# A nanobody against a DUF3006 domain-containing protein from Halobacteria

Target sequence: MSDGTYTATVDRIEEGIAVCLLESEGEVIDERRLDAGELPDDCGEGTVLEIELRNDEVVALTPDRGESERRRERAQSRFDRLSRRPDEER

Starting nanobody, numbered sequentially: EVQLVESGGGVVQPGGSLRLSCVASRITVSSNLMAWYRQTPGNQRDWLATIFKNGRISYADSVKGRFTVSRDNAKNTVYLQMNSLRPEDTALYYCRDLTYDYWGQGTLVTVSS

Predicted structure:
Amino acid sequence: MSDGTYTATVDRIEEGIAVCLLESEGEVIDERRLDAGELPDDCGEGTVLEIELRNDEVVALTPDRGESERRRERAQSRFDRLSRRPDEER
Amino acid sequence: EVQLVESGGGVVQPGGSLRLSCVASRITVSSNLMAWYRQTPGNQRDWLATIFKNGRISYADSVKGRFTVSRDNAKNTVYLQMNSLRPEDTALYYCRDLTYDYWGQGTLVTVSS
Repeated sequence: MSDGTYTATVDRIEEGIAVCLLESEGEVIDERRLDAGELPDDCGEGTVLEIELRNDEVVALTPDRGESERRRERAQSRFDRLSRRPDEER
Repeated sequence: EVQLVESGGGVVQPGGSLRLSCVASRITVSSNLMAWYRQTPGNQRDWLATIFKNGRISYADSVKGRFTVSRDNAKNTVYLQMNSLRPEDTALYYCRDLTYDYWGQGTLVTVSS
């Protein structure tokens, strides 16, 4: 991977390891495994991070709490729309 | 509400040493990811080093072997020990709390004959 900053999502946390999926242009392009203890307490599965890579190694991570919240809100709105009955009378 | 205050910058001759300090408030430095960056005139901020919660430290290649990061939990302070300074190390040096994405205001280091 080229050096730089990447958007990543915490895909899962298993046995103290956070598996983070690196994204580019809406596509998952790689993954990195991090010590879950290094995440902020509010960064569980489904949250968004900015990860900096140097020489293929994670050297920094910063929560993107705004993007995490935006993604959560979109998922809730979609669920609400799909839960409505098509034949609900006014 | 998180505050980071850098100090220890100054003018030093090539080959000299300086120790920068970053005193934090409203956070505990050992509980957060902390990092040092620098910015030269006309350029972006460059990452220098990160100290992780578990004490692991990563360094940029340009400073590895010359700079050392440490922390003093009793003083809630992160340090950057800079040795073998070169004119190209002249920059504004920043402390950053990566956990809350907060920057200090910086301290100036000038390496000049």

All structures and binding effects here are computed, and none has been measured in the laboratory.

## 1. Leu33Ile and Thr99Ser

The nanobody's Leu33, in CDR1, lies against target Glu38 and Leu61. Thr99, in CDR3, touches target Pro40 and hydrogen-bonds through its backbone to Arg65.

The pair is expected to give a much stronger binder and becomes the best design so far. Ile33 keeps both partners, while Ser99 keeps the hydrogen bond and yields Pro40 to the nanobody's Tyr100. The smaller serine may let the loop settle, but neither change can be credited alone.

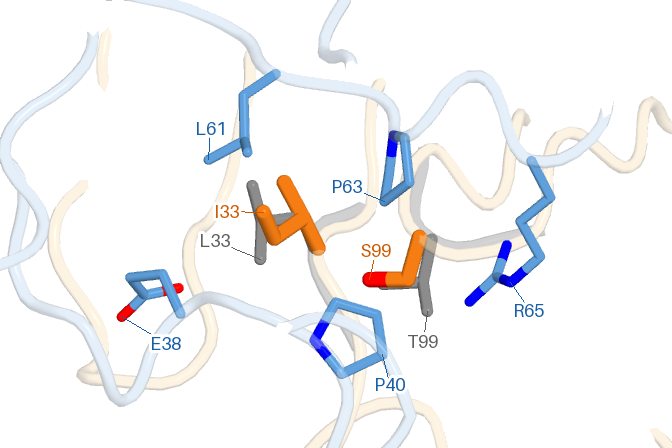
Leu33Ile and Thr99Ser near target Glu38, Pro40, Leu61 and Arg65, with old side chains gray, new ones orange and target residues blue. The close-ups each come from a single predicted structure, whose polar contacts are dashed; the text counts only contacts that most of the models share.

## 2. Arg96Thr and Ser99Thr

Arg96, in CDR3, only grazes target Thr62, and Ser99 makes the backbone bond to Arg65.

A far weaker binder is expected, with no reliable placement on the target. Thr99 was compatible with the starting complex, so suspicion falls on losing Arg96, though the changes are not separated.

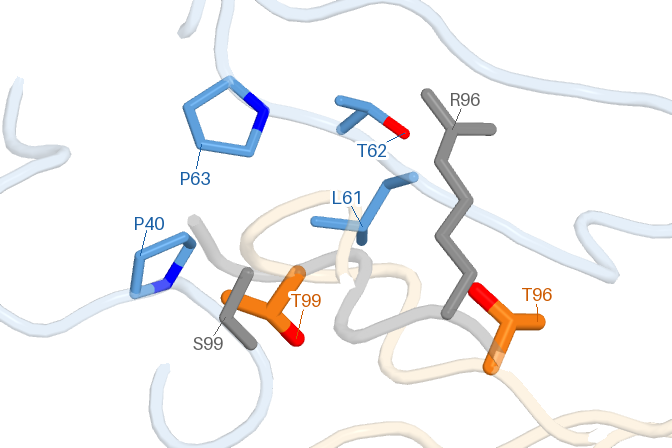
Arg96Thr and Ser99Thr beside target Pro40, Leu61, Thr62 and Pro63.

## 3. Asn54Thr and Ser99Phe

Asn54, in CDR2, hydrogen-bonds to target Asp35 and Glu38. Ser99 again changes alongside it, giving up its small polar side chain.

This design is expected to bind much more weakly. Thr54 retains a bond to Glu38 but none to Asp35, and Phe99 reaches Pro40. The nanobody's Lys53 loses its hold on target Gly37 and Glu38, a rearrangement that may outweigh new salt bridges from Lys53 to target Asp41 and from Arg56 to target Glu38.

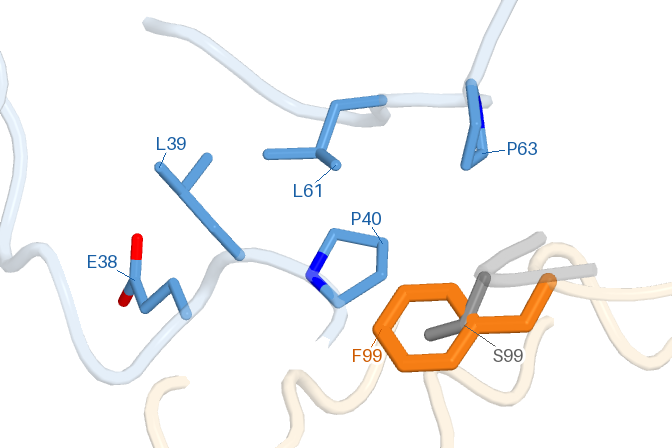
Ser99Phe among target Glu38, Leu39, Pro40, Leu61 and Pro63.

## 4. Ser99Ala

Ser99, whose backbone bonds to target Arg65, loses only its hydroxyl.

The expected result is a much weaker binder, with no dependable bound structure. The contacts do not explain this, since alanine can make the same backbone bond.

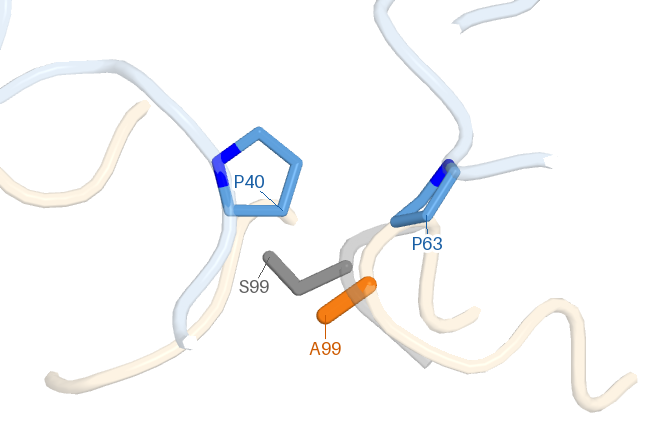
Ser99Ala near target Pro40 and Pro63.

## 5. Ser31Thr

Ser31, in CDR1, has no lasting contact with the target.

Predicted binding is essentially unchanged, and Ser31 stays. Threonine makes no steady contact either, so its extra methyl group probably has nothing to act on.

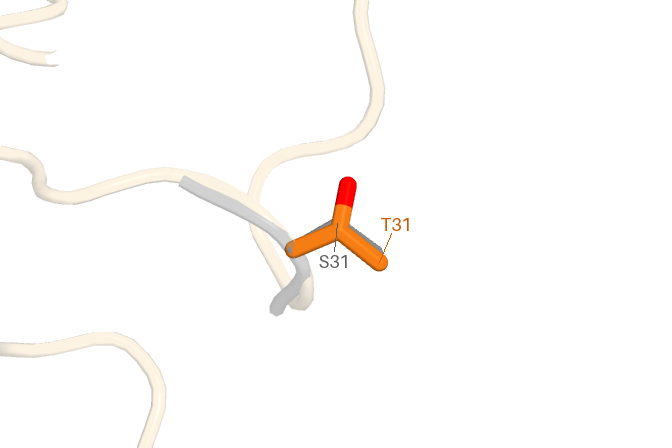
Ser31Thr, with no target residue close enough to be drawn.

## 6. Thr50Tyr and Ser58Met

Both CDR2 residues meet a target strand at Val59: Thr50 hydrogen-bonds to its backbone, and Ser58 rests against it.

Together the changes are expected to make a far weaker binder. No convincing complex emerges. Either larger side chain could crowd the strand, and tyrosine would carry its hydroxyl well beyond threonine's reach.

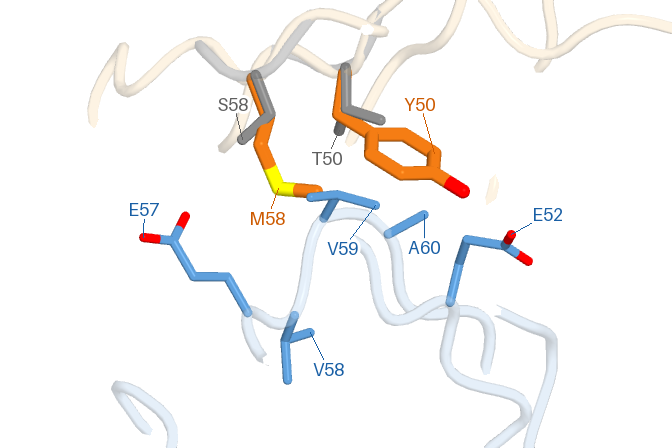
Thr50Tyr and Ser58Met, overlaid on the earlier pose, beside target Glu57, Val58, Val59 and Ala60.

## 7. Phe52Ser

The ring of Phe52, in CDR2, lies against target Glu38 and Val59.

With serine, the nanobody is expected to be a much weaker binder, and its position becomes uncertain. A small polar group probably cannot replace the ring's cover of valine and the glutamate's carbon stem.

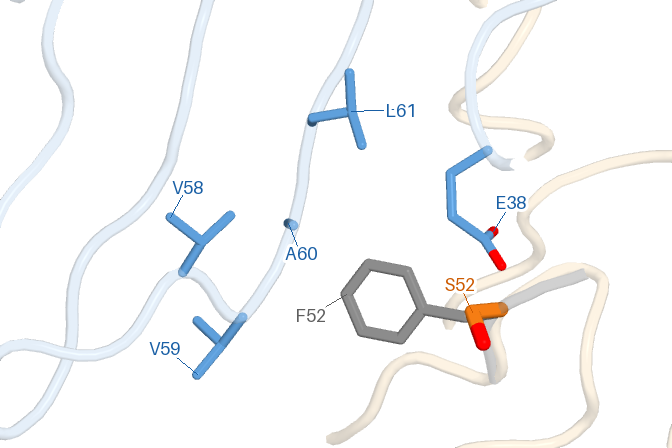
Phe52Ser, overlaid on the earlier pose, near target Glu38 and Val58 through Leu61.

## 8. Phe52Trp and Ser99Ala

Phe52 touches target Glu38 and Val59, while Ser99 bonds through its backbone to Arg65.

This combination is expected to be a stronger binder and is now the best design so far. Trp52 spans target Glu38, Val58, Val59, Ala60 and Leu61. Ala99 keeps the backbone bond and takes over Pro40 from the nanobody's Tyr100. Because alanine alone fared badly in design 4, the broader aromatic ring is the likely source of the gain.

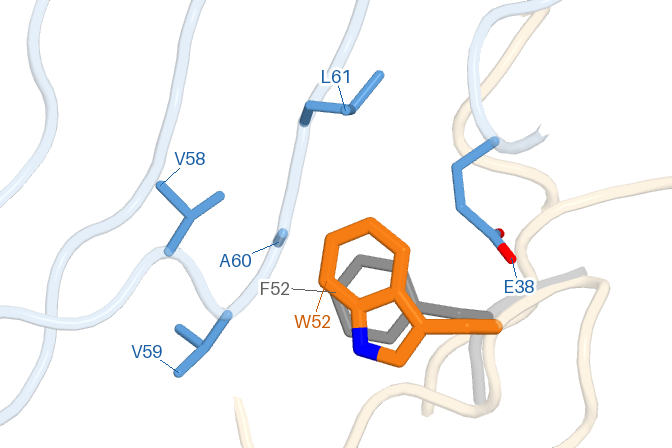
Phe52Trp against target Glu38, Val58, Val59, Ala60 and Leu61.

## 9. Thr50Glu

Thr50 hydrogen-bonds to the backbone of target Val59.

Glutamate is expected to weaken binding greatly, and the model finds no trustworthy arrangement. The longer side chain probably disrupts that close bond while bringing negative charge toward an acidic target.

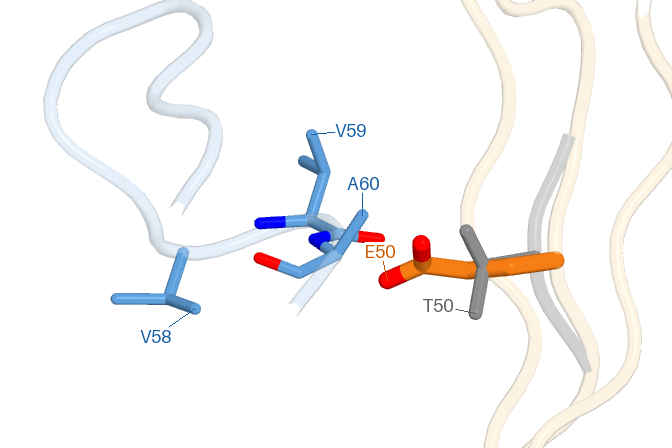
Thr50Glu, overlaid on the earlier pose, beside target Val58, Val59 and Ala60.

## 10. Ser58Ala and Tyr100Leu

Ser58 touches target Val59, and Tyr100, in CDR3, now leans on target Arg65.

The design is expected to be a weaker binder. Ala58 still meets Val59, but Leu100 has no steady partner, and the nanobody's Ile33 leaves Glu38. Losing the tyrosine contact seems the likelier cause, although this pair cannot establish that.

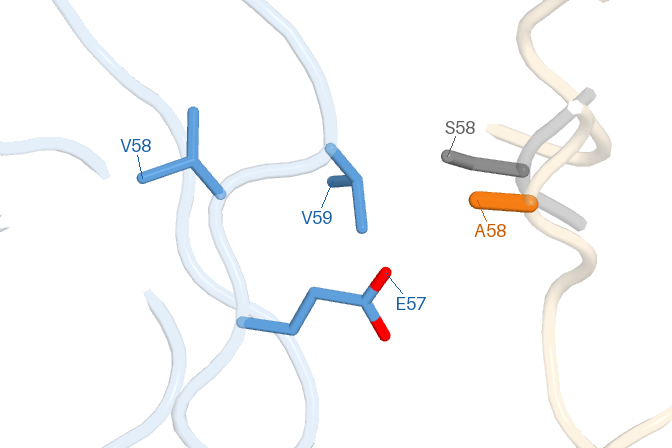
Ser58Ala next to target Glu57, Val58 and Val59.

## 11. Asn54Gln

Asn54 hydrogen-bonds to target Glu38 through both its side chain and its backbone.

Binding is expected to stay about the same, so asparagine remains. Gln54 keeps the backbone bond and trades the other for contact with Gly37 and Glu38. In the nanobody, Lys53 gains a salt bridge to target Asp41 while Ile33 leaves Glu38. These exchanges apparently balance.

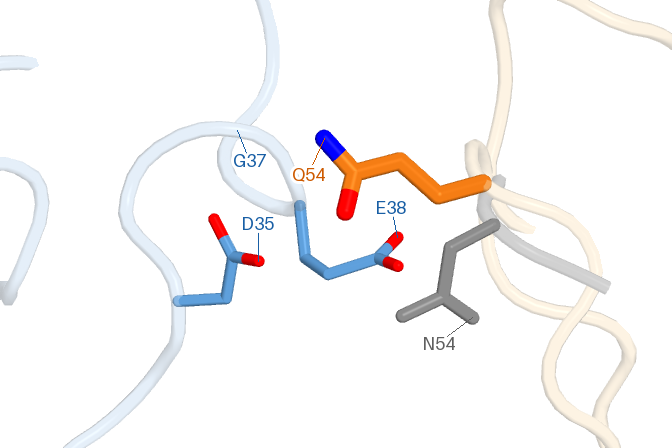
Asn54Gln near target Asp35, Gly37 and Glu38.

## 12. Trp52Pro and Arg96Ser

Trp52 covers target Glu38 and the strand from Val58 to Leu61, whereas Arg96 just brushes Thr62.

The prediction is for a far weaker binder that lacks a well-defined complex. Proline removes the broad ring and constrains the backbone, which could suffice, but losing the arginine may contribute.

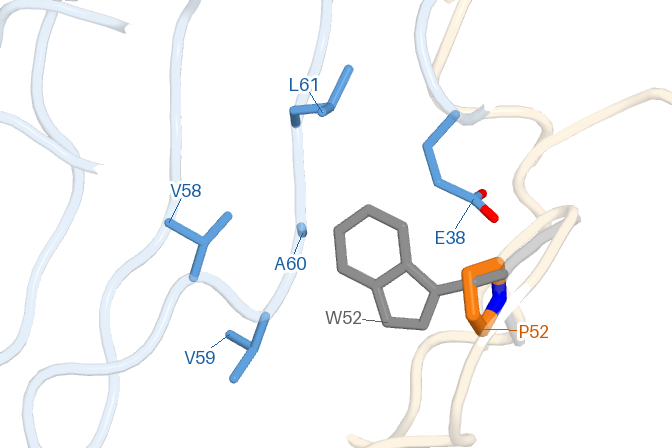
Trp52Pro, overlaid on the earlier pose, near target Glu38 and Val58 through Leu61.

## 13. Tyr100Leu

Tyr100, resting against target Arg65, now changes alone.

A weaker binder is expected. As in design 10, Leu100 finds no steady contact and Ile33 leaves target Glu38, so this change could account for that earlier loss. An aromatic face likely suits arginine's flat, charged end better than leucine does.

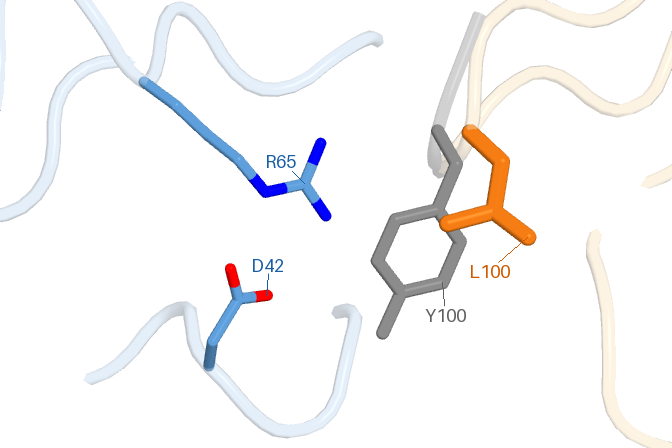
Tyr100Leu near target Asp42 and Arg65.

## 14. Leu98Phe

Leu98, in CDR3, sits against target Ala60 and Leu61.

Phenylalanine is expected to make the nanobody a much weaker binder. It keeps both partners and adds Thr62, so lost contacts are not the explanation. The rigid ring may fit this stretch of strand less comfortably.

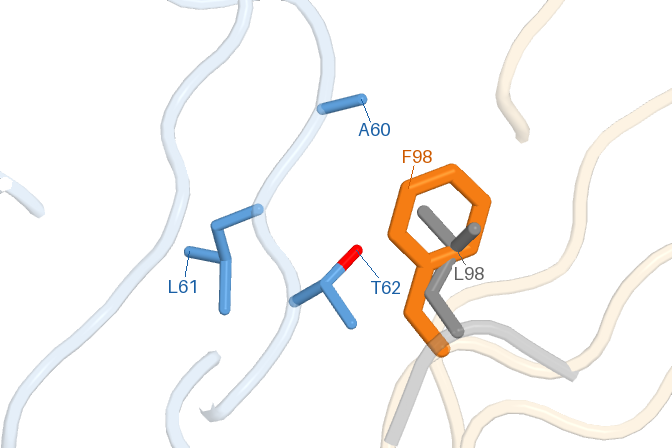
Leu98Phe beside target Ala60, Leu61 and Thr62.

## 15. Lys53Trp and Ser58Gly

Lys53, in CDR2, hydrogen-bonds to the backbones of target Gly37 and Leu39, lies along Glu38 and bonds to it through its own backbone. Ser58 touches target Val59.

Much weaker binding is expected, and no clear docking position is found. Tryptophan cannot reproduce lysine's charged, hydrogen-donating tip, a plausible cause, though glycine also removes the side chain beside Val59.

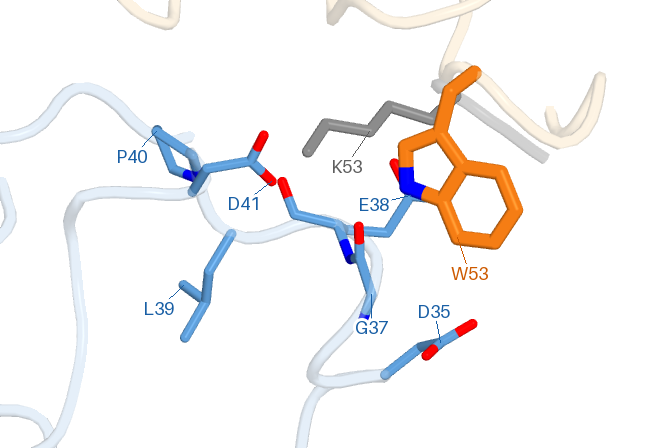
Lys53Trp, overlaid on the earlier pose, near target Asp35 and Gly37 through Asp41.

## 16. Ile33Gly

Ile33 touches target Glu38 and Leu61.

The design is expected to bind about as well as the best so far, which keeps isoleucine. Gly33 has no steady contact, but the nanobody's Tyr37 hydrogen-bonds to target Glu52, and its Asp46 and Lys53 form salt bridges with target Arg54 and Asp41, respectively. These may compensate.

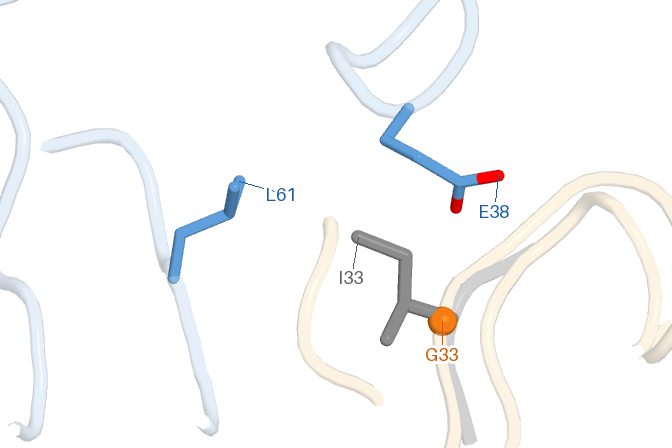
Ile33Gly near target Glu38 and Leu61.

## 17. Arg96His

Arg96 makes only marginal contact with target Thr62.

With histidine, the expectation is a weaker binder. His96 has no steady contact, but so small a loss hardly explains the result. Arginine may support the CDR3 loop or offer useful positive charge near the acidic target.

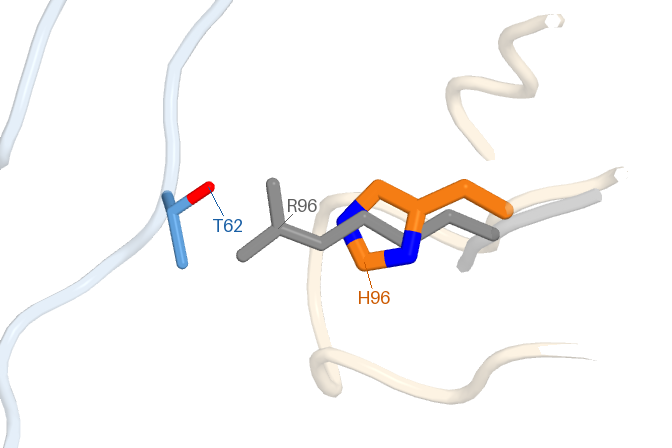
Arg96His near target Thr62.

## 18. Ile33Thr

Ile33, against target Glu38 and Leu61, gives way to a smaller, polar residue.

Little difference in binding is expected, and Ile33 stays. Thr33 only skims Glu38. The nanobody's Lys53 exchanges target Gly37 and Glu38 for Asp41, while its Tyr37 and Asn54 gain bonds to target Glu52 and Asp35, respectively. Again the interface seems able to adjust.

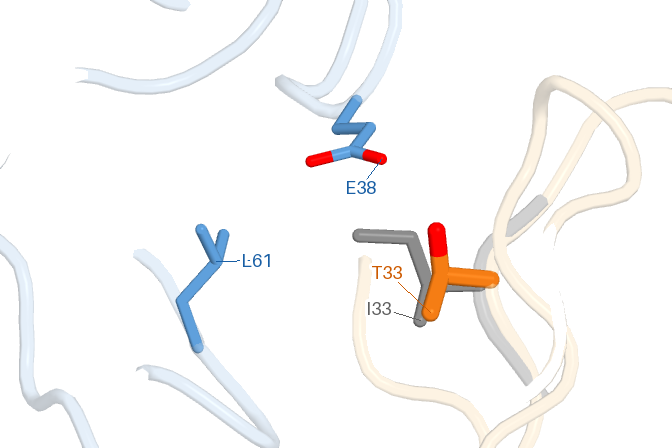
Ile33Thr near target Glu38 and Leu61.

## 19. Asn54Lys

Asn54 hydrogen-bonds to target Glu38 through side chain and backbone.

Lysine is expected to give a stronger binder, and it is kept. Lys54 preserves the backbone bond, lies along Asp35, Gly37 and Glu38, and forms a salt bridge with Asp35. Lys53 also pairs with target Asp41, and Ile33 leaves Glu38, but both happened with neutral Gln54 without benefit. The new charge pair is therefore the likelier reason.

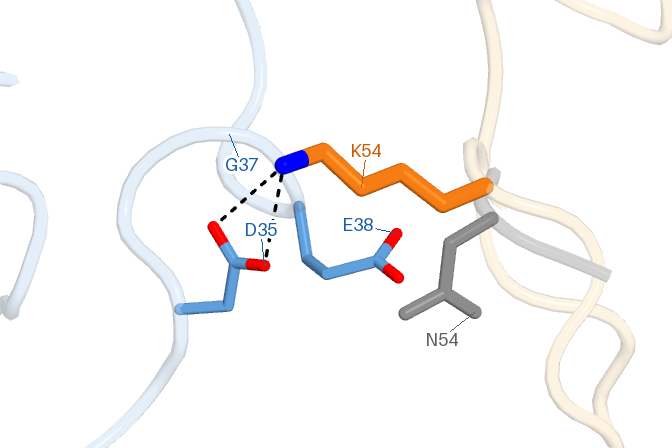
Asn54Lys beside target Asp35, Gly37 and Glu38.

## What this target wants from a binder

Design 19 is the best overall, carrying Leu33Ile, Phe52Trp, Asn54Lys and Thr99Ala. It is expected to be a much stronger binder than the starting nanobody, and its interface is modelled with confidence.

Final sequence: EVQLVESGGGVVQPGGSLRLSCVASRITVSSNIMAWYRQTPGNQRDWLATIWKKGRISYADSVKGRFTVSRDNAKNTVYLQMNSLRPEDTALYYCRDLAYDYWGQGTLVTVSS

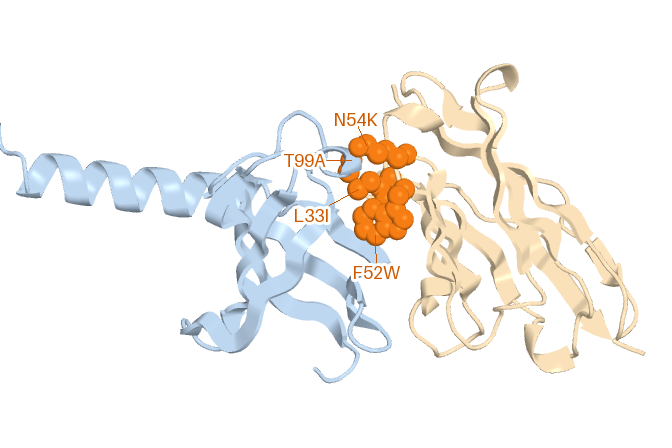
The final complex, with the target pale blue, the nanobody pale orange and side chains that differ from the start as orange spheres.

The predictions favor a broad aromatic residue at nanobody position 52, covering target Glu38 and the Val58 to Leu61 strand. Around it, Thr50 supplies a short hydrogen-bond donor, Ser58 a small side chain and Leu98 an aliphatic one. Framework Trp47 touches target Arg54 and Val59 throughout the comparison of starting and final designs, but is never varied.

They also favor positive charge beside the target's acidic stretch from Asp35 to Asp41, provided by Lys53 and Lys54. Target Arg65 is best met by aromatic Tyr100 and the backbone of a small residue at 99, where alanine succeeds only alongside Trp52. Arg96 is worth keeping despite its minimal contact, whereas position 33 tolerates smaller residues and position 31 accepts threonine.

The changes to avoid, on these predictions, are removing the aromatic ring at 52 or 100, placing glutamate at 50 and putting phenylalanine at 98. Bulky aromatics at 50, 53 and 99 are also suspect, though each appears only in a paired change.